Scientist: The target is phage regulatory protein CII, from Pseudomonadota, possibly just one domain of it.

Target sequence: MDTIRTSYQQMCRAMPGGWATMAASLGMTLDALENRVYERRGQEITVHQARQMQANSGTTLFAEAIAADAGGVFVPIPTGQDQGVEEIMAVYMQLVDEVGRLSREWTESTADGVLDGREIARLEQLRLNICSQVTRMLQLSLQVFTTQQEPKP

Starting minibinder sequence: SKDAKEKLKEILIPSLKQVIEQLKSFLNNEELKDKLMGSGNEEYKKLYEFMIKMSKIIIQGLESIIKSAQ

Backbone model:
């Protein structure tokens, strides 16, 4: 299973305007983008293009895929000033939402005893998001307590 | 299919259990509690109380999913 190739497709779907808008943002035709995402005739998405796709889609899906491919999880480092408190609260609200979605998706997917590839992908993404956000919450908590502004001079 | 469902359970359940353990460790960390509640910072006290409440809700939700998946 190629988690990295899947992330390219996810970024195209997450892009406002979808695949066509993503292709335009990269300066290529839709056909050219599809050829690279699906690796037709030896074509591929370059690292620079993947980073650009990530930025344009407003996601961290490429970084998440790289981390998952290496057996880990991606955890964003806060870059704002003192936004740790608000970010922690936002992470908890997202966690509650994702736990609820996981509960519904699991119940619906197992009701007929059959899981298809899309259902598996959604359930795995929800699992990864939950793991990542708990790790992020803990990291933000440490930053709030340990990166309190030390005195000046 | 059946193999996919069992494969997903083998990944899902341990991951959720690990999350639950992390949250419980946070809930049971008296040293951290003393630091935050004794900090003199009302925003940090309110944040800590929020994190405790929400962690308990999340644990309950995850435990329910694990039971339904077994």
């Amino acid at each position: 299973m190629d988690t990295i190739r899947t992330s390219y497709q996810q970024m195209c779907r997450a892009m406002p305007g979808g695949w066509a808008t993503m292709a335009a943002s990269l300066g290529m035709t839709l056909d050219a983008l599809e050829n690279r995402v699906y690796e037709r005739r030896g074509q591929e998405i370059t690292v620079h293009q993947a980073r650009q796709m990530q930025a344009n889609s407003g996601t961290t899906l490429f970084a998440e895929a790289i981390a998952a491919d290496a057996g880990g999880v991606f955890v964003p480092i806060p870059t704002g000033q003192d936004q740790g408190v608000e970010e922690i609260m936002a992470v908890y609200m997202q966690l509650v939402d994702e736990v609820g979605r996981l509960s519904r998706e699991w119940t619906e997917s197992t009701a007929d005893g059959v899981l298809d590839g899309r259902e598996i992908a959604r359930l795995e993404q929800l699992r990864l998001n939950i793991c990542s956000q708990v790790t992020r919450m803990l990291q933000l908590s440490l930053q709030v307590f340990t990166t309190q502004q030390e005195p000046k001079p | 299919s059946k193999d996919a469902k069992e494969k997903l359970k083998e990944i899902l359940i341990p991951s959720l259990k690990q999350v639950i353990e992390q949250l419980k460790s946070f809930l049971n960390n008296e040293e951290l509690k003393d630091k935050l509640m004794g900090s003199g910072n009302e925003e940090y006290k309110k944040l800590y109380e929020f994190m405790i409440k929400m962690s308990k809700i999340i644990i309950q939700g995850l435990e329910s999913i694990i039971k339904s998946a077994q």

Colleague: All the structures and binding outcomes here are inferred by computation, not observed in experiments.

Scientist: The first trial is p.Tyr48Trp/p.Ala69Val, in the binder's third helix. Tyr48 has no consistent target contact, and Ala69 rests against target Trp106. What happens?

Colleague: The pair scores above the start and becomes the parent. Trp48 makes no lasting contact either, while Val69 stays against Trp106, and binder Phe26 gains target Met137 and Ser141. Valine may cover the tryptophan ring better, but neither mutation can be credited alone.

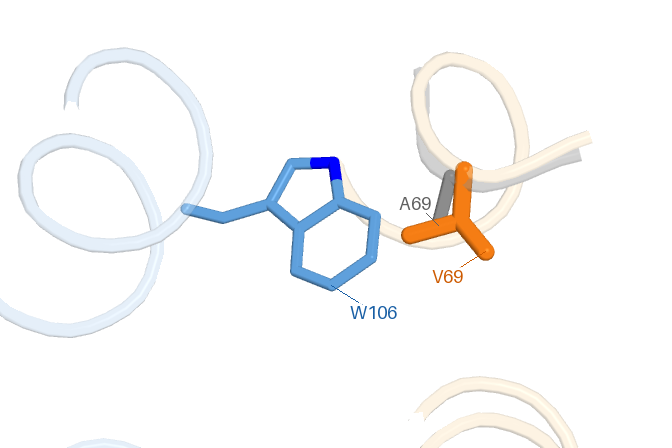
Close-up of p.Ala69Val and target Trp106, with the old side chain gray, the new one orange and target residues blue. Here and below, any dashes link polar atoms that lie close in one sampled model; the text counts only contacts that most of the models share.

Scientist: Lys5, in the binder's first helix, only grazes target Thr110 and Leu115. What does p.Lys5Leu do?

Colleague: It makes the design more likely to bind, by the model, and is carried forward. Leu5 nestles against target Trp106 and Leu115. A branched hydrocarbon probably suits that greasy patch better than a flexible, charged chain.

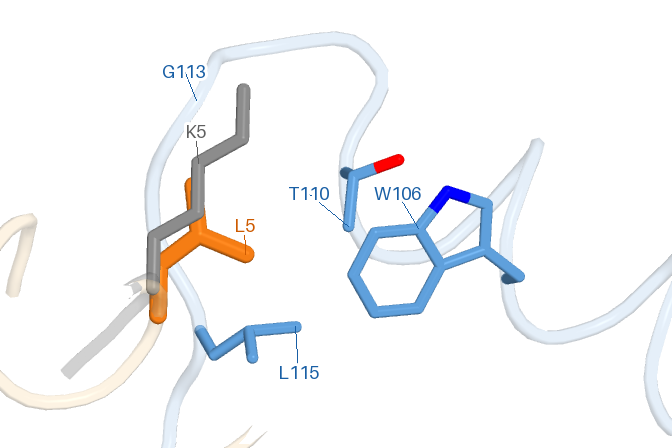
Close-up of p.Lys5Leu with target Trp106, Thr110, Gly113 and Leu115.

Scientist: How about p.Leu8Lys/p.Tyr44Lys? Binder Leu8 contacts target Trp106 and Leu123, and Tyr44, in the third helix, contacts target Val85 and Phe145.

Colleague: That scores far below the parent. Lys8 forms a salt bridge with target Glu124, while Lys44 only brushes target Gln148. The new ion pair apparently cannot repay the hydrophobic packing lost across both sites.

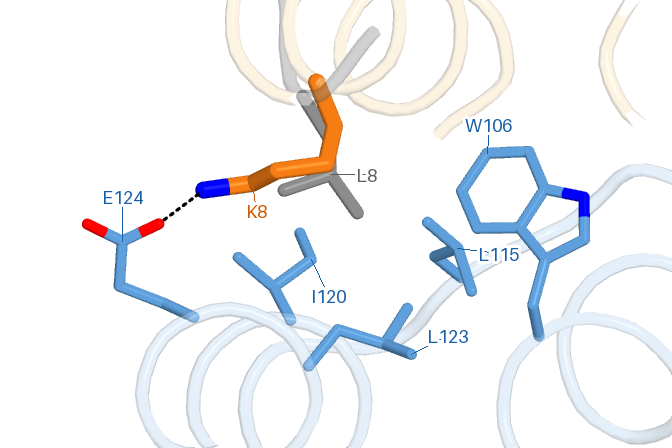
Close-up of p.Leu8Lys with target Trp106, Leu115, Ile120, Leu123 and Glu124.

Scientist: Further along the binder's first helix, Leu16 meets target Leu102. And with p.Leu16Thr?

Colleague: The design is far inferior by the score, and the model cannot place it reliably, so new contacts are unknown. Threonine is shorter, more polar and less comfortable in a helix, which could harm both the contact and the binder's fold.

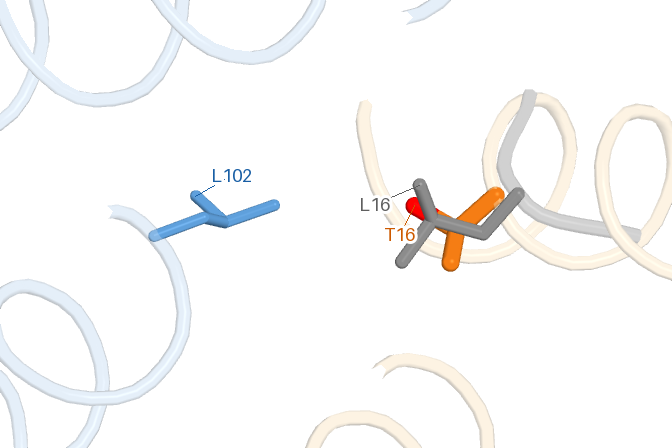
Close-up of p.Leu16Thr with target Leu102.

Scientist: Next is p.Leu12Ile, where the binder's leucine lies against target Trp106 and Arg127.

Colleague: It scores below the parent. Ile12 keeps both partners, but binder Ser1 loses its backbone hydrogen bond to target Leu115, and binder Ile65 leaves target Val99. Branching closer to the backbone may shift how the helices sit.

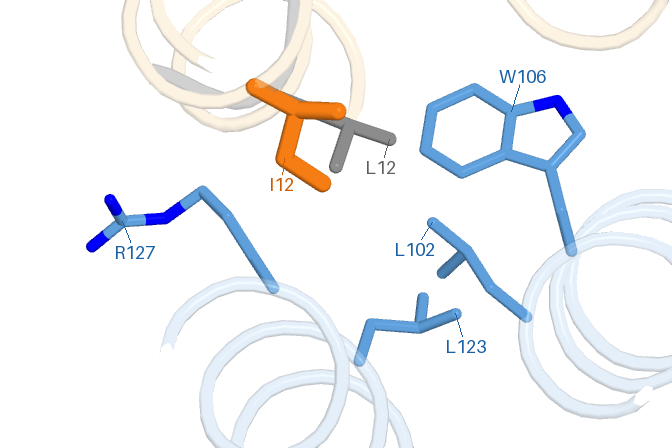
Close-up of p.Leu12Ile with target Leu102, Trp106, Leu123 and Arg127.

Scientist: What about p.Leu5His/p.Glu43Trp/p.Met54Tyr? Binder Leu5 touches target Trp106 and Leu115. In the third helix, Glu43 skims target Val85, and Met54 meets target Tyr92 and Val96.

Colleague: This variant is far less likely to bind, by the model. His5 keeps its partners and adds target Thr110, Trp43 leans on Val85, and Tyr54 trades Val96 for target Met93. Binder Lys9 loses Trp106. The rings may fit poorly despite making contact, but the blame cannot be apportioned.

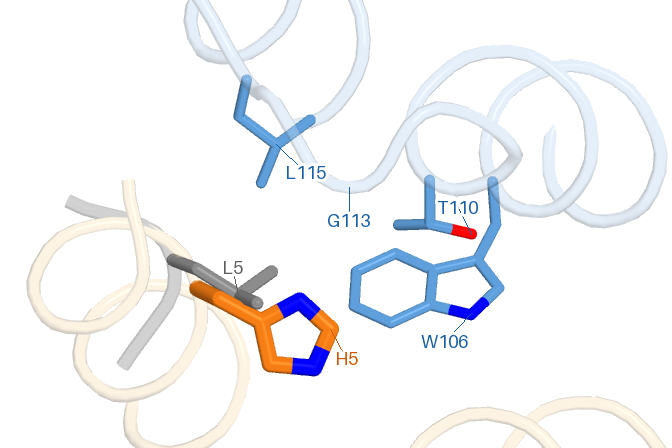
Close-up of p.Leu5His with target Trp106, Thr110, Gly113 and Leu115.

Scientist: At the binder's tip, Ser1 makes that backbone-to-backbone hydrogen bond with target Leu115. How does p.Ser1His fare?

Colleague: It is inferior to the parent by the score. His1 hardly reaches Leu115, and the hydrogen bond is gone, as are binder Leu23's contact with target Val134 and binder Ile65's with target Val99. The bulkier side chain may keep the backbones from pairing.

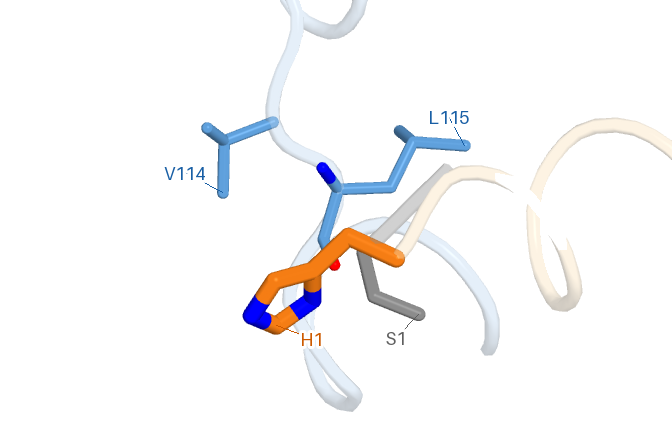
Close-up of p.Ser1His with target Val114 and Leu115.

Scientist: Binder Tyr44 sits against target Val85 and Phe145. What comes of p.Tyr44Leu?

Colleague: It scores above the parent and replaces it. Leu44 contacts Phe145 and target Gln148. Binder Trp48 now reaches Phe145 and binder Met51 reaches target Ser141, though binder Met54 loses target Val96. A smaller side chain that is still hydrophobic may let its neighbors settle closer.

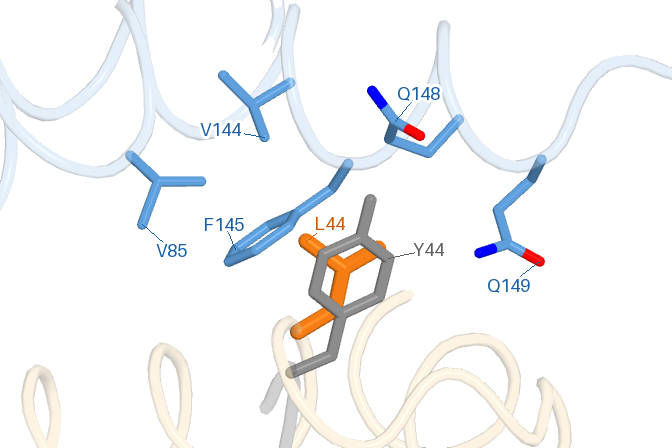
Close-up of p.Tyr44Leu with target Val85, Val144, Phe145, Gln148 and Gln149.

Scientist: One helical turn on, binder Leu47 lies among target Val85, Ile88 and Phe145. What of p.Leu47Glu?

Colleague: By the score, it is far inferior. Glu47 retains only Val85, and binder Phe50 loses target Tyr92. Putting a carboxylate among nonpolar residues probably costs it water without supplying a compensating partner.

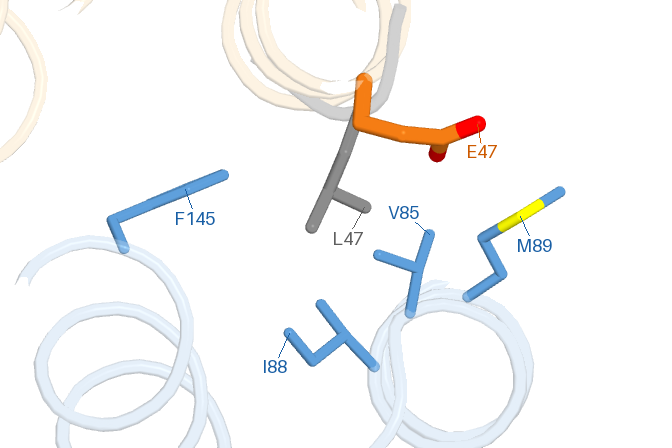
Close-up of p.Leu47Glu with target Val85, Ile88, Met89 and Phe145.

Scientist: Then there is p.Leu23Met/p.Phe50Glu. Binder Leu23 touches target Val134, and Phe50 spans target Met89, Tyr92 and Met93.

Colleague: Together they score far below the parent. Met23 keeps Val134 and adds target Met137, but Glu50 holds on to nothing consistently. Binder Leu47 and Met51 also lose contacts. Removing the aromatic ring is the likelier cause, though it is not tested alone.

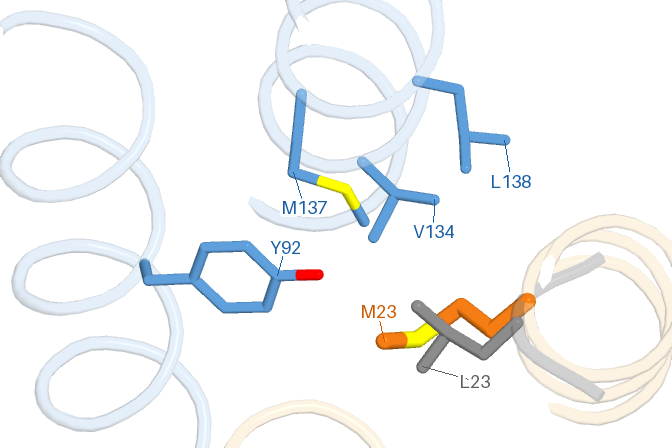
Close-up of p.Leu23Met with target Tyr92, Val134, Met137 and Leu138.

Scientist: Binder Ser15 lies against target Arg127 and hydrogen-bonds to it, while Leu32, in the second helix, touches target Phe145. What does p.Ser15Leu/p.Leu32Lys give?

Colleague: A design far less likely to bind, by the model, with a placement too uncertain to read contacts from. Leucine lacks serine's hydrogen-bonding hydroxyl, and lysine brings charge to a hydrophobic site. Either could be responsible.

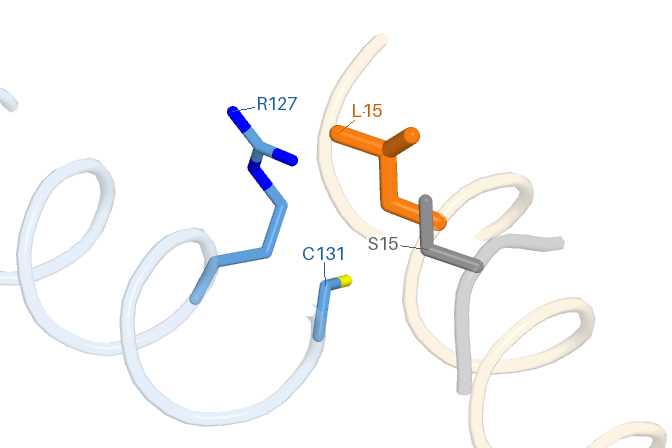
Close-up of p.Ser15Leu with target Arg127 and Cys131.

Scientist: Consider p.Ala4Pro/p.Leu8Met/p.Phe26Leu, all in the binder's first helix. Ala4 grazes target Ile120, Leu8 contacts target Trp106 and Leu123, and Phe26 covers target Leu138, Ser141, Leu142 and Phe145.

Colleague: The combination is superior by the score and becomes the parent. Pro4 brushes target Leu115 and Ile120, and Met8 extends across Leu115, Ile120, Leu123 and Glu124. Leu26 meets target Met137 and Leu138, and binder Gln22 gains target Val134 and Leu138, though some contacts elsewhere are lost. Methionine's reach may help, and proline is often tolerated near a helix's start, but their contributions cannot be separated from Leu26's.

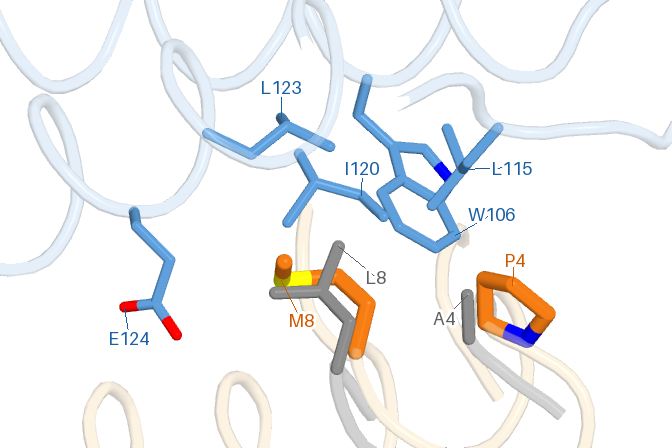
Close-up of p.Leu8Met and p.Ala4Pro with target Trp106, Leu115, Ile120, Leu123 and Glu124.

Scientist: And p.Leu47Phe/p.Ser55Asn? Binder Leu47 touches target Val85, Ile88 and Phe145, and Ser55 hydrogen-bonds to target Tyr92.

Colleague: It scores about level with the parent, which stays. Phe47 keeps those partners and adds target Met89, and Asn55 preserves the hydrogen bond, while other contacts come and go. Each replacement seems to retain the chemistry its site uses.

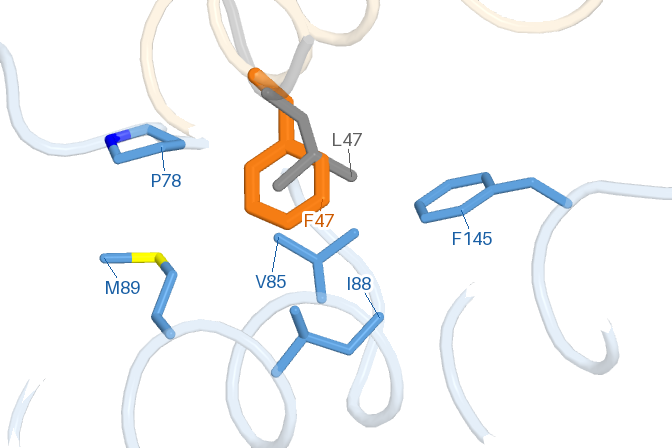
Close-up of p.Leu47Phe, with the old binder superposed on the new pose, showing target Pro78, Val85, Ile88, Met89 and Phe145.

Scientist: Binder Leu32 now rests on target Phe145 and Thr146. Does p.Leu32Ile change anything?

Colleague: The design is about as likely to bind, by the model, and the mutation is not kept. Ile32 holds Phe145 and lets go of Thr146, which binder Lys35 picks up. This site appears to accept either branching pattern.

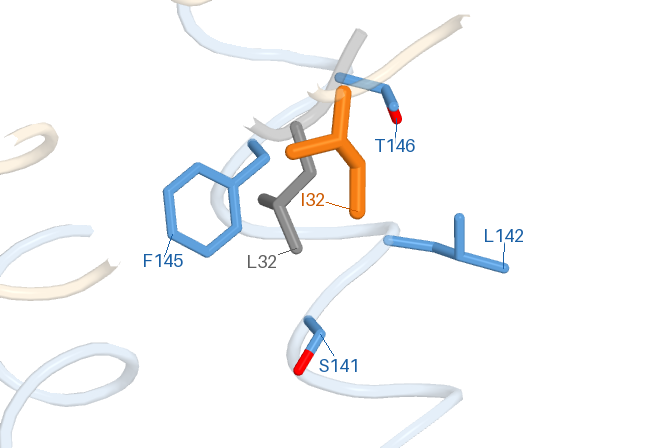
Close-up of p.Leu32Ile with target Ser141, Leu142, Phe145 and Thr146.

Scientist: What happens with p.Met8Ala, given that the binder's methionine touches target Leu115, Ile120, Leu123 and Glu124?

Colleague: It scores below the parent. Ala8 makes only glancing contact with target Trp106 and Leu115. A methyl group is probably too short to fill the space, which suggests that a longer side chain contributes here.

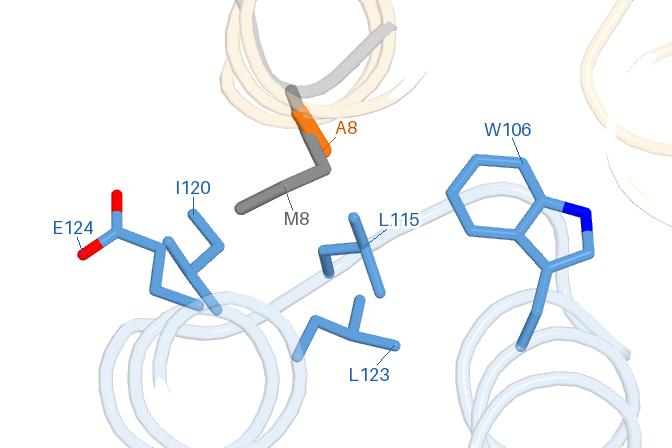
Close-up of p.Met8Ala with target Trp106, Leu115, Ile120, Leu123 and Glu124.

Scientist: Next comes p.Pro4Ile/p.Leu47His/p.Met54Tyr. Binder Pro4 skims target Leu115 and Ile120, Leu47 meets target Val85, Ile88 and Phe145, and Met54 meets target Tyr92 and Val96.

Colleague: The model finds it less likely to bind. Ile4 sits against Ile120, but binder Met8 loses that contact. His47 gives up Ile88, and Tyr54 again exchanges Val96 for target Met93. Polarity at 47 is a plausible cause, as with glutamate, although the other mutations could share the blame.

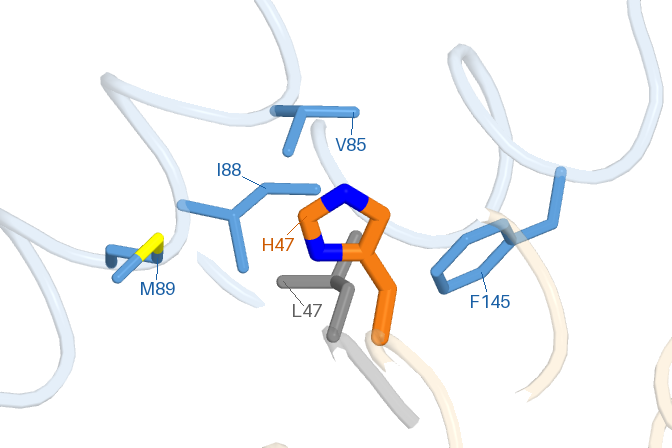
Close-up of p.Leu47His with target Val85, Ile88, Met89 and Phe145.

Scientist: Binder Gln22 lies along target Val134 and Leu138. How does p.Gln22Met compare?

Colleague: It is comparable by the score, so the parent stands. Met22 keeps both contacts and adds target Thr135. Glutamine's carbon chain may already provide most of the useful packing.

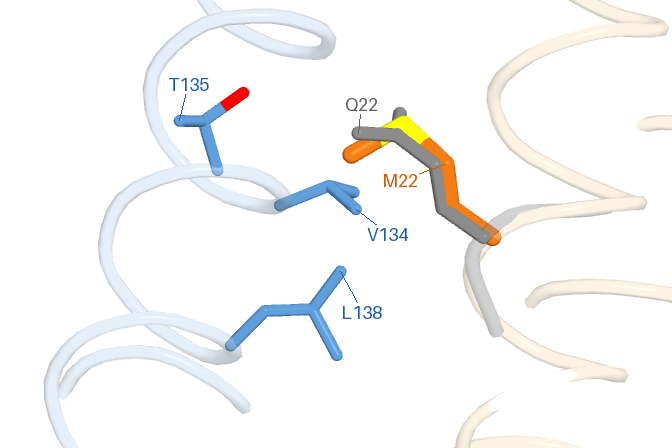
Close-up of p.Gln22Met with target Val134, Thr135 and Leu138.

Scientist: What about p.Met8Glu/p.Ser68Asp? Binder Met8 contacts target Leu115, Ile120, Leu123 and Glu124, while Ser68, late in the third helix, grazes target Trp106.

Colleague: It scores much the same as the parent and is not adopted. Asp68 still only skims Trp106. Glu8 lies against Leu115, Leu123 and Glu124, despite sharing Glu124's negative charge. Its carbon chain may preserve enough packing, but the contacts do not explain why the expected repulsion has no evident cost.

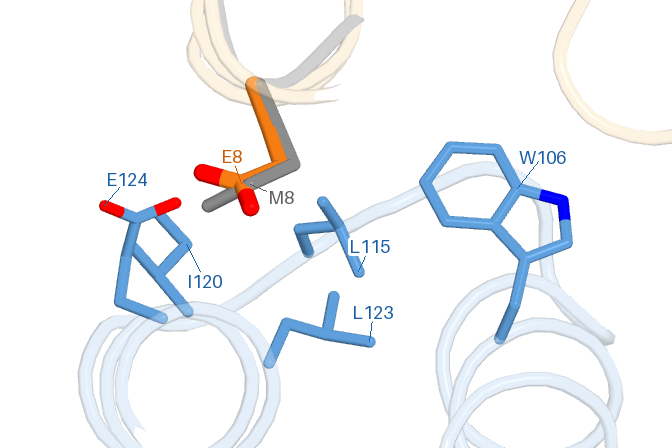
Close-up of p.Met8Glu with target Trp106, Leu115, Ile120, Leu123 and Glu124.

Scientist: Which design comes out best overall?

Colleague: The current parent, carrying p.Ala4Pro/p.Lys5Leu/p.Leu8Met/p.Phe26Leu/p.Tyr44Leu/p.Tyr48Trp/p.Ala69Val. It scores far above the start, and its interface is predicted with confidence.

Final sequence: SKDPLEKMKEILIPSLKQVIEQLKSLLNNEELKDKLMGSGNEELKKLWEFMIKMSKIIIQGLESIIKSVQ

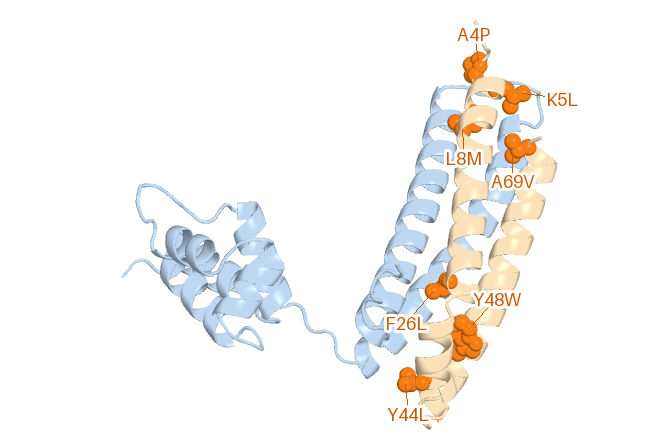
The whole final complex, with the target pale blue, the binder pale orange and side chains that differ from the start as orange spheres.

Scientist: So what does this target want from a binder?

Colleague: The predictions favor a long, largely hydrophobic face. Around target Trp106, Leu115 and Leu102, they favor leucine at binder positions 5, 12 and 16. Position 8 seems to need reach, though not necessarily a nonpolar tip. Around target Val85, Ile88 and Phe145, they favor leucine over tyrosine at binder 44, leucine or phenylalanine at 47, and leucine or isoleucine at 32.

Binder Phe50 and Met54 cover the region around target Tyr92 and look worth keeping, though they change only alongside other mutations. Binder Ile58, Leu62 and Ile65 continue that face but are untested. For modelled hydrogen bonds, keep serine at binder 1 and 15, and serine or asparagine at 55.

The predictions disfavor charge at binder 47, and probably at 32, 44 and 50. They also argue against shortening 8 or 16, isoleucine at 12, histidine at 1 and, less certainly, tyrosine at 54. An added contact or salt bridge is no assurance of better predicted binding when existing packing is sacrificed.